The target is a VOC domain-containing protein, or possibly one domain of it, with this sequence: MSRIALVTLVVDDYDEAIRFYTEALGFRLVEDAPRPDGSRWVVVRPGGEGAELLLARAKGDAQRARVGDQTGGRVGFFLHTDDFARDHARMLAAGVTFLEEPRHEPYGSVAVFQDLYGNRWDLLQPAG

The starting design is a 64-residue minibinder: GKLTKEERRELKRLRRKVNRLAQKLQRLANKIKDEEDKKKVKKAIPEYMAAYDEYDSYYQKVSQ

The two are predicted to dock like this:
């Protein structure tokens, strides 16, 4: 059996990204280890099961152009919650930009938000 | 199943309240300057959550 352990998010700056994901989204900082080449190995995770995020500083202009644009404007990340009202309120209070009002869909309660760079995420409380 | 006219009206009322309170919470959060402002945000969170829970509960009751 195999699973996706990490998904890479390309960032401009380690510390600003860490602050957003931990303070605004409530993720935990799992690892932040310096590397010999001056980069850092930075991992954040939400509180539940699933893949973790590797925060990788963009190297060069090509990678910097991808910051905030990893999926060309499509929702590329999906954050499940067990309490939509709680997490939506906390994220609004933290200044997170939501691109729509909450909706009910057959698969759950959902609203699209942007991270600090404009990458689009779903906040989703699955139905049932 | 199709919602009745009364059910559609009540859902719209509840959703509008949720949206108003979400906007209030966002405005308060964007204007924090001192501890009094932080207290206003903290008070607004449970108000929003209660409105959302009422809306969601009603939606679940009348849908399917």
């Amino acid at each position: 059996m195999s699973r996706i352990a990490l998904v890479t998010l390309v960032v401009d700056d380690y510390d600003e990204a860490i602050r957003f994901y931990t303070e605004a989204l409530g993720f935990r900082l799992v690892e932040d280890a310096p590397r010999p080449d001056g980069s850092r190995w930075v991992v954040v995770r939400p509180g539940g099961e699933g893949a973790e995020l590797l925060l990788a500083r963009a190297k060069g202009d090509a990678q910097r152009a991808r910051v905030g644009d990893q999926t060309g404007g499509r929702v590329g990340f999906f954050l499940h919650t067990d309490d939509f009202a709680r997490d939506h309120a906390r994220m609004l209070a933290a200044g997170v930009t939501f691109l729509e009002e909450p909706r009910h869909e057959p698969y759950g309660s959902v609203a699209v938000f942007q991270d600090l760079y404009g990458n689009r995420w779903d906040l989703l409380q699955p139905a049932g | 199943g199709k919602l009745t006219k009364e059910e559609r009206r009540e859902l719209k009322r509840l959703r509008r309240k949720v949206n108003r309170l979400a906007q209030k919470l966002q405005r308060l959060a964007n204007k924090i300057k001192d501890e009094e402002d932080k207290k206003k945000v903290k008070k607004a969170i449970p108000e929003y959550m209660a409105a959302y829970d009422e809306y969601d509960s009603y939606y679940q009751k009348v849908s399917q």

Two binder helices lie across a target helix and the strands and loops beside it. At one end, the binder's Leu25, Gln26, Ala29, Val41 and Ile45 gather around the target's Ala89, Leu92 and Ala93. In the middle, binder Tyr48, Met49 and Tyr52 cover the stretch from target Phe84 to Ala89, and binder Asp53 sits near target Asp83. Farther along, binder Asn19 hydrogen-bonds to target Glu101, while binder Tyr55, Asp56 and Tyr59 meet target His104.

Structures and binding outcomes alike are computed, reflecting a prediction model's view of each interface rather than any measurement. Each trial makes one or more swaps in the binder and is compared with the parent sequence, the best design up to that point.

What happens when p.Ala29Ile, p.Ile45Leu and p.Asp53Gln are made together? The variant ranks far lower. In the parent sequence, Ala29 and Ile45 both rest against target Ala93, and Asp53 lies near the like-charged target Asp83. The variant cannot be placed reliably on the target, so its contacts are unknown. Isoleucine may crowd the space that alanine occupied, but no swap can be singled out.

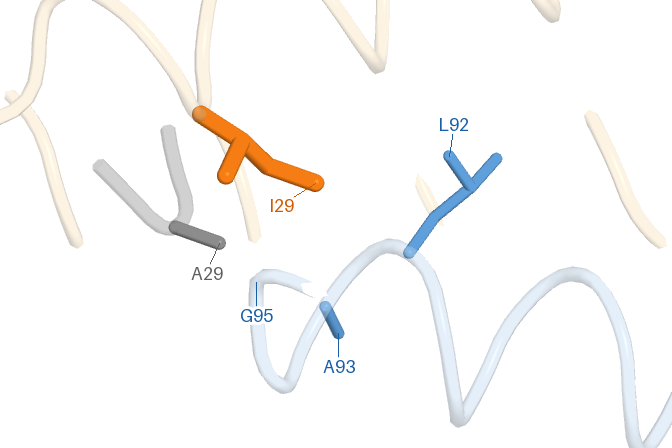
The p.Ala29Ile swap beside target Leu92, Ala93 and Gly95, with the old side chain in gray, the new one in orange and target residues in blue. Dashes in these pictures mark polar contacts in a single prediction; a bond that most other predictions lack is treated as absent in the text.

How does p.Asp53Tyr fare on its own? It is predicted to bind better and becomes the parent sequence. Aspartate here on the second helix holds a negative charge close to target Asp83. Tyrosine instead hydrogen-bonds to Asp83 and lies against both it and Ala85. The gain probably comes from replacing a repulsion with a hydrogen-bond donor whose ring also covers more surface.

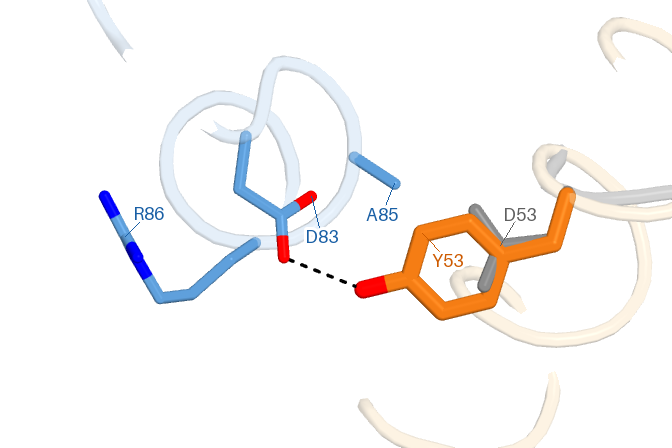
The p.Asp53Tyr swap with target Asp83, Ala85 and Arg86.

What does p.Leu25Arg do on the first helix? The modelled interaction gets much weaker. Leucine nestles among target Ala89, Leu92 and Ala93, whereas the arginine variant has no dependable bound arrangement. Those target side chains are all nonpolar, so they likely offer a long, charged residue nothing to make up for the water it must shed.

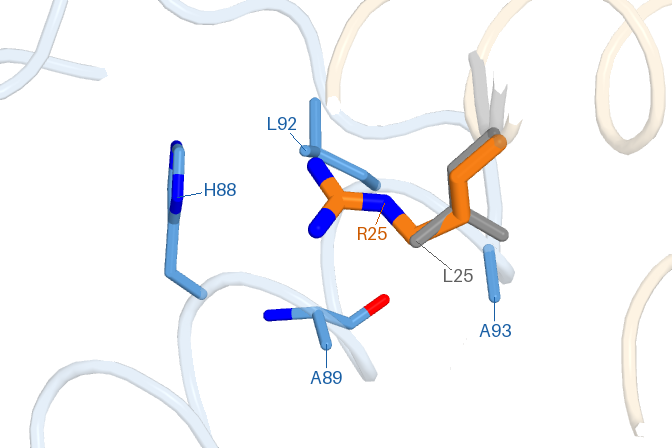
The p.Leu25Arg variant overlaid on the parent's pose, with target His88, Ala89, Leu92 and Ala93.

What about p.Ser63Thr, near the binder's C-terminus? The ranking is essentially unchanged, and serine stays. Neither residue makes lasting contact with the target, which fits an added methyl group going unnoticed.

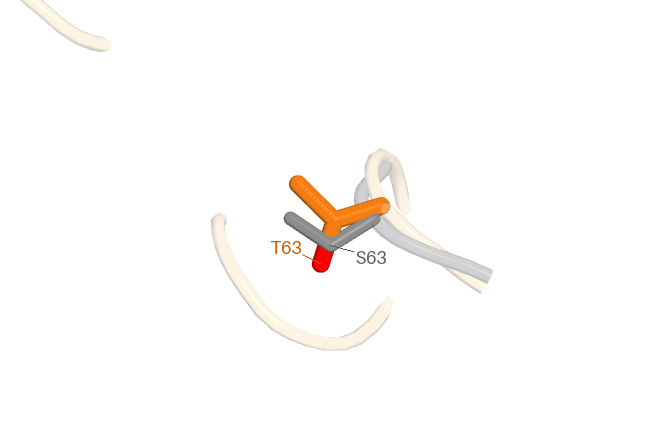
The p.Ser63Thr swap, with no target residue near enough to be drawn.

Where does p.Val41Ala leave the design? It ranks about level with the parent sequence, which is kept. Valine leans on target Ala93, and the shorter alanine only grazes it. Meanwhile, binder Ile45 picks up contact with target Ala89 and Arg90, which may offset the loss.

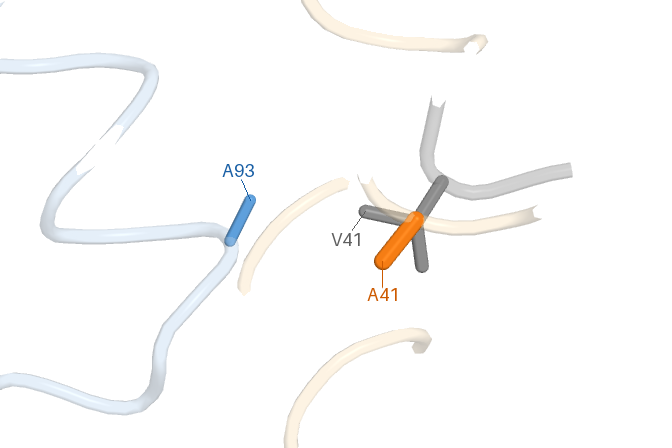
The p.Val41Ala swap next to target Ala93.

And p.Gln60Ala, toward the end of the second helix? This variant is predicted to bind worse. Glutamine just brushes target His104, and alanine keeps no consistent contact. So faint a touch does not readily explain the drop.

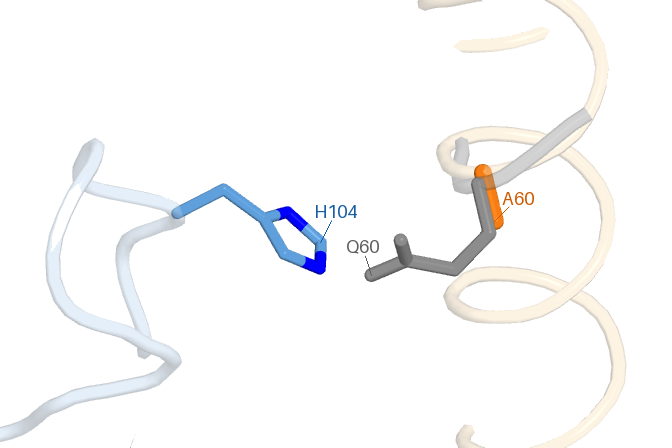
The p.Gln60Ala swap near target His104.

How do p.Asn19Asp, p.Tyr53Asn and p.Tyr55Pro work as a set? The design falls far down the ranking. The original residues hydrogen-bond to target Glu101, Asp83 and His104, respectively, and the variant yields no trustworthy complex. Aspartate would face a like charge, asparagine lacks tyrosine's reach, and proline tends to break a helix. Any of these could contribute.

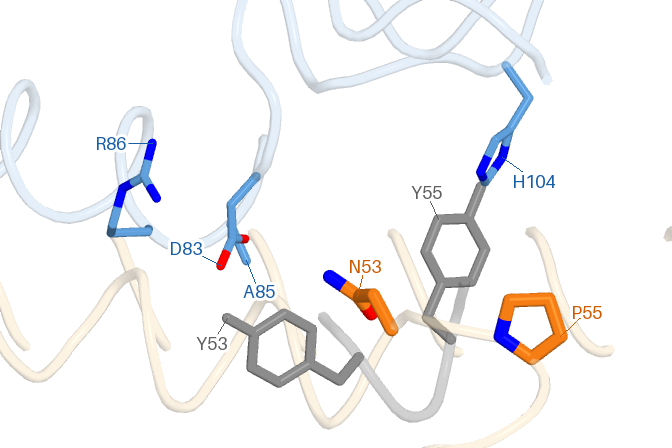
The p.Tyr53Asn and p.Tyr55Pro swaps overlaid on the parent's pose, with target Asp83, Ala85, Arg86 and His104.

What comes of combining p.Arg15Met, p.Val41Ile and p.Tyr52Trp? The modelled interaction weakens. Arg15 forms a salt bridge with target Glu101, while methionine merely skims Pro102. Ile41 hardly reaches target Ala93. Trp52 keeps tyrosine's contacts with target Phe84, Ala85 and Pro102 and extends to His104, but touches Ser109 without the former hydrogen bond. Binder Leu25 also loses target Ala93, and binder Gln26 loses Leu92. The missing polar bonds and the looser fit along the target helix are both plausible causes.

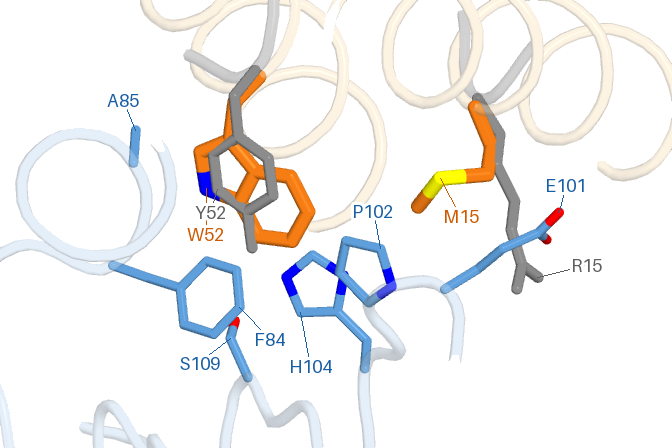
The p.Tyr52Trp and p.Arg15Met swaps with target Phe84, Ala85, Glu101, Pro102, His104 and Ser109.

What if the second helix takes p.Tyr48Thr, p.Met49Tyr and p.Tyr53Val? Predicted binding is much worse. In the parent sequence, Tyr48 hydrogen-bonds to target His88, Met49 lies over Ala85 and Arg86, and Tyr53 bonds to Asp83. No convincing placement emerges for the variant. Trading two long aromatics for short, branched residues while enlarging position 49 probably reshapes the central surface too much, though each swap's share is unknown.

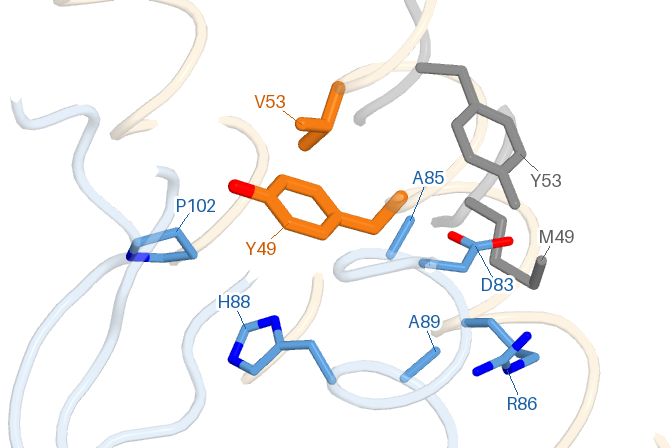
The p.Met49Tyr and p.Tyr53Val swaps overlaid on the parent's pose, with target Asp83, Ala85, Arg86, His88, Ala89 and Pro102.

How does a trial of p.Arg15Lys, p.Leu25Pro and p.Tyr55Arg turn out? It ranks far below the parent sequence. The replaced residues engage target Glu101, the nonpolar patch around Leu92, and His104, respectively, and the variant's position on the target is too uncertain to read. Lysine at least preserves the charge. Proline within the first helix is a natural suspect, but losing the ring at position 55 may matter too.

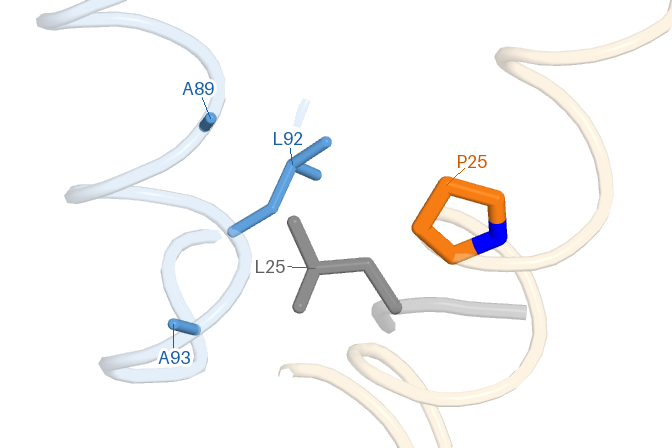
The p.Leu25Pro swap facing target Ala89, Leu92 and Ala93.

What is the effect of p.Leu25Asn alone? The modelled interaction is far weaker. Where leucine meets target Ala89, Leu92 and Ala93, asparagine only glances off Leu92. Binder Ala29 and Ile45 lose target Ala93, and the salt bridge from binder Arg15 to Glu101 disappears. New hydrogen bonds, from binder Gln23 to target Glu101 and from binder Gln26 to the backbone of target Val96, evidently do not compensate. Although close to leucine in size, asparagine seems too polar for this patch.

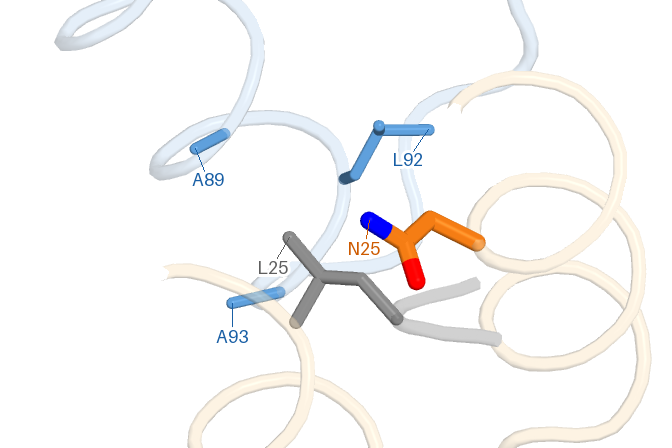
The p.Leu25Asn swap with target Ala89, Leu92 and Ala93.

And p.Leu25Tyr at the same position? This design is predicted to bind much worse. Leucine's fit against target Ala89, Leu92 and Ala93 gives way to a complex that cannot be modelled with confidence. Tyrosine offers ample nonpolar surface, but its rigid ring and hydroxyl may not fit. Taken with arginine and asparagine, it suggests that both shape and nonpolar character count here.

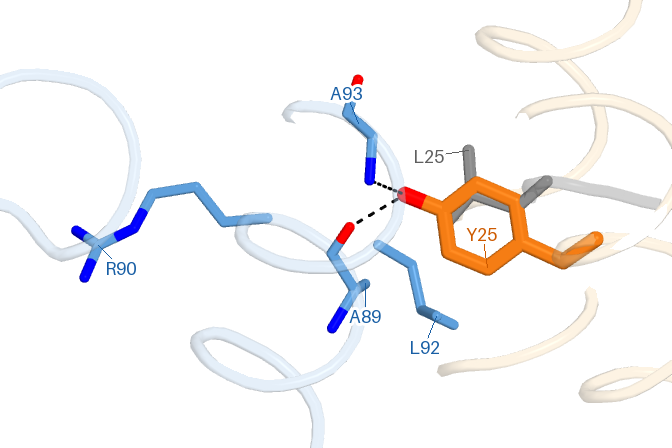
The p.Leu25Tyr swap with target Ala89, Arg90, Leu92 and Ala93.

What follows from p.Gln26Lys, p.Ala29Gly and p.Tyr55Trp together? The variant ranks higher, and all three swaps pass into the new parent sequence. Lys26 rests on target Leu92 as glutamine did, while Gly29 has only a light touch on Ala93. Trp55 gives up tyrosine's hydrogen bond to target His104 but spreads across both His104 and Pro102. Binder Leu25, Val41 and Ile45 lose target Ala93, and Ile45 gains Ala89. A broad indole suits the rings of proline and histidine, so tryptophan may be helping, but this trial cannot separate it from the other swaps.

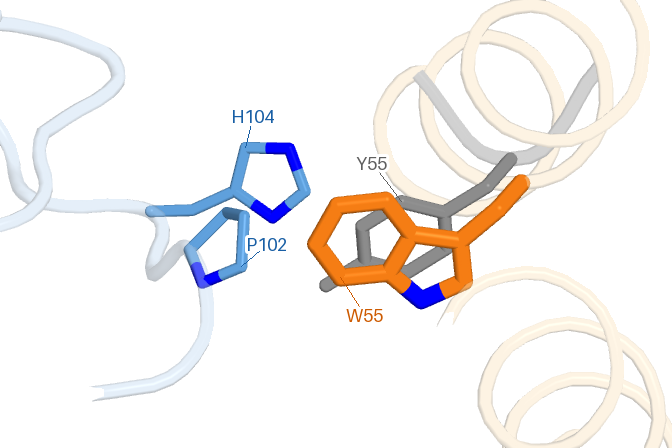
The p.Tyr55Trp swap against target Pro102 and His104.

How does the design respond to p.Asn30Gln? Predicted binding holds about steady, so asparagine remains. Neither amide engages the target consistently. Binder Leu25 loses its contact with target Leu92, at no evident cost in this variant.

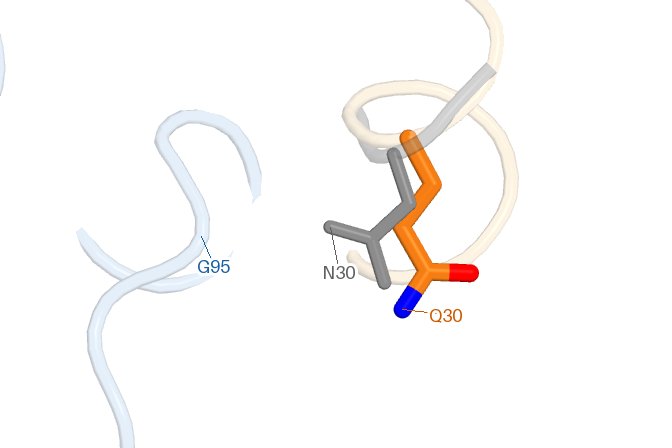
The p.Asn30Gln swap near target Gly95.

What about p.Met49Ile, in the middle of the interface? It ranks lower. Isoleucine meets target Ala85 and Arg86 just as methionine does, but its neighbors suffer: binder Tyr48 loses close packing with target Ala85 and His88, and binder Tyr53 with Asp83. The stiffer, branched side chain may keep those rings from settling as they do beside flexible methionine.

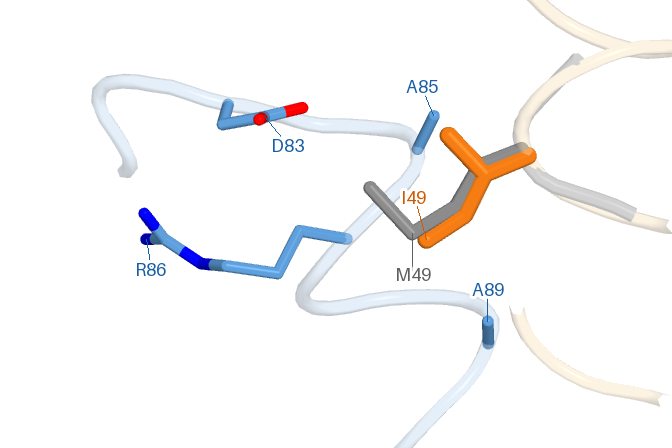
The p.Met49Ile swap with target Asp83, Ala85, Arg86 and Ala89.

Where do p.Arg15Gln, p.Gln23Arg and p.Ser63Thr take the design? The modelled interaction is about as strong as before, and the parent sequence stands. Gln15 loses arginine's salt bridge to target Glu101 but keeps its hydrogen bond to the backbone of Pro102. Arg23 comes lightly against Glu101, where glutamine had no regular contact, and position 63 stays clear of the target. Binder Leu25 regains target Ala93. The salt bridge may be dispensable, or the other changes may mask its loss.

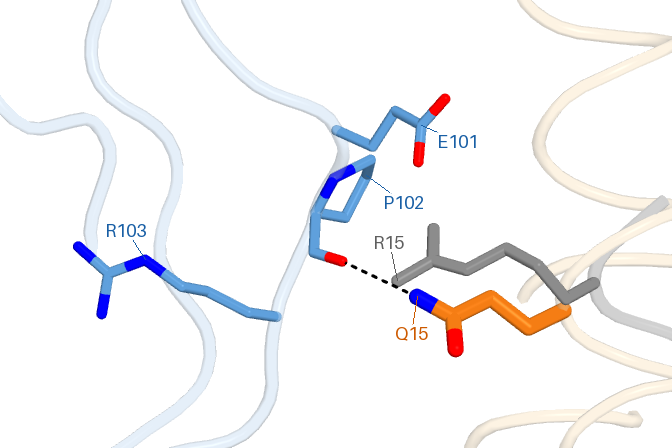
The p.Arg15Gln swap with target Glu101, Pro102 and Arg103.

The best design overall carries p.Gln26Lys, p.Ala29Gly, p.Asp53Tyr and p.Tyr55Trp. It ranks far higher than the starting design, and its interface is predicted with confidence. Its sequence is: GKLTKEERRELKRLRRKVNRLAQKLKRLGNKIKDEEDKKKVKKAIPEYMAAYYEWDSYYQKVSQ

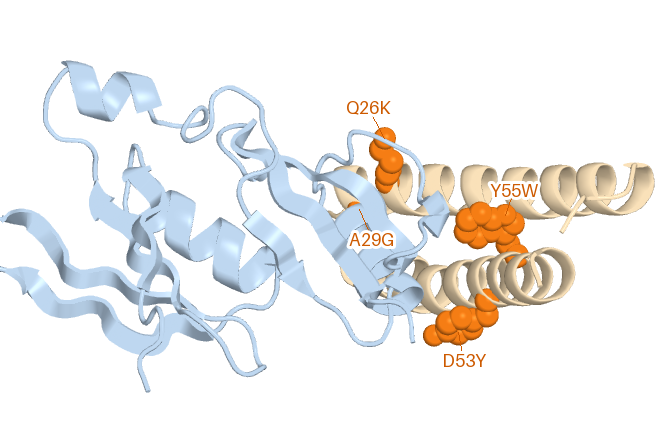
The final complex, with the target in pale blue, the binder in pale orange and side chains that differ from the start as orange spheres.

So what does this target want from a binder? The predictions favor a medium-sized nonpolar side chain, leucine, at binder position 25 against target Ala89 and Leu92, with Lys26 and Ile45 alongside. In the center, they favor flexible methionine at 49 between the rings of Tyr48, which bonds to target His88, and Tyr52, which covers Phe84, Ala85 and Pro102. Opposite target Asp83, they favor an uncharged hydrogen-bond donor with a ring, Tyr53, the only gain traced to a single swap.

Around target Pro102 and His104, the best model uses aromatic Trp55 and Tyr59 plus a hydrogen bond from Asp56, and nearby Gln60 is preferred to alanine. Binder Arg15 and Asn19 supply polar partners for target Glu101, though the salt bridge may not be essential. The modest swaps tried at binder positions 30, 41 and 63 make little difference on their own.

The predictions argue against charged, polar or bulky aromatic residues at 25, a negative charge at 53 and branched isoleucine at 49. Prolines within the helices and removal of the central tyrosines also look risky, although these appear only in combination with other swaps.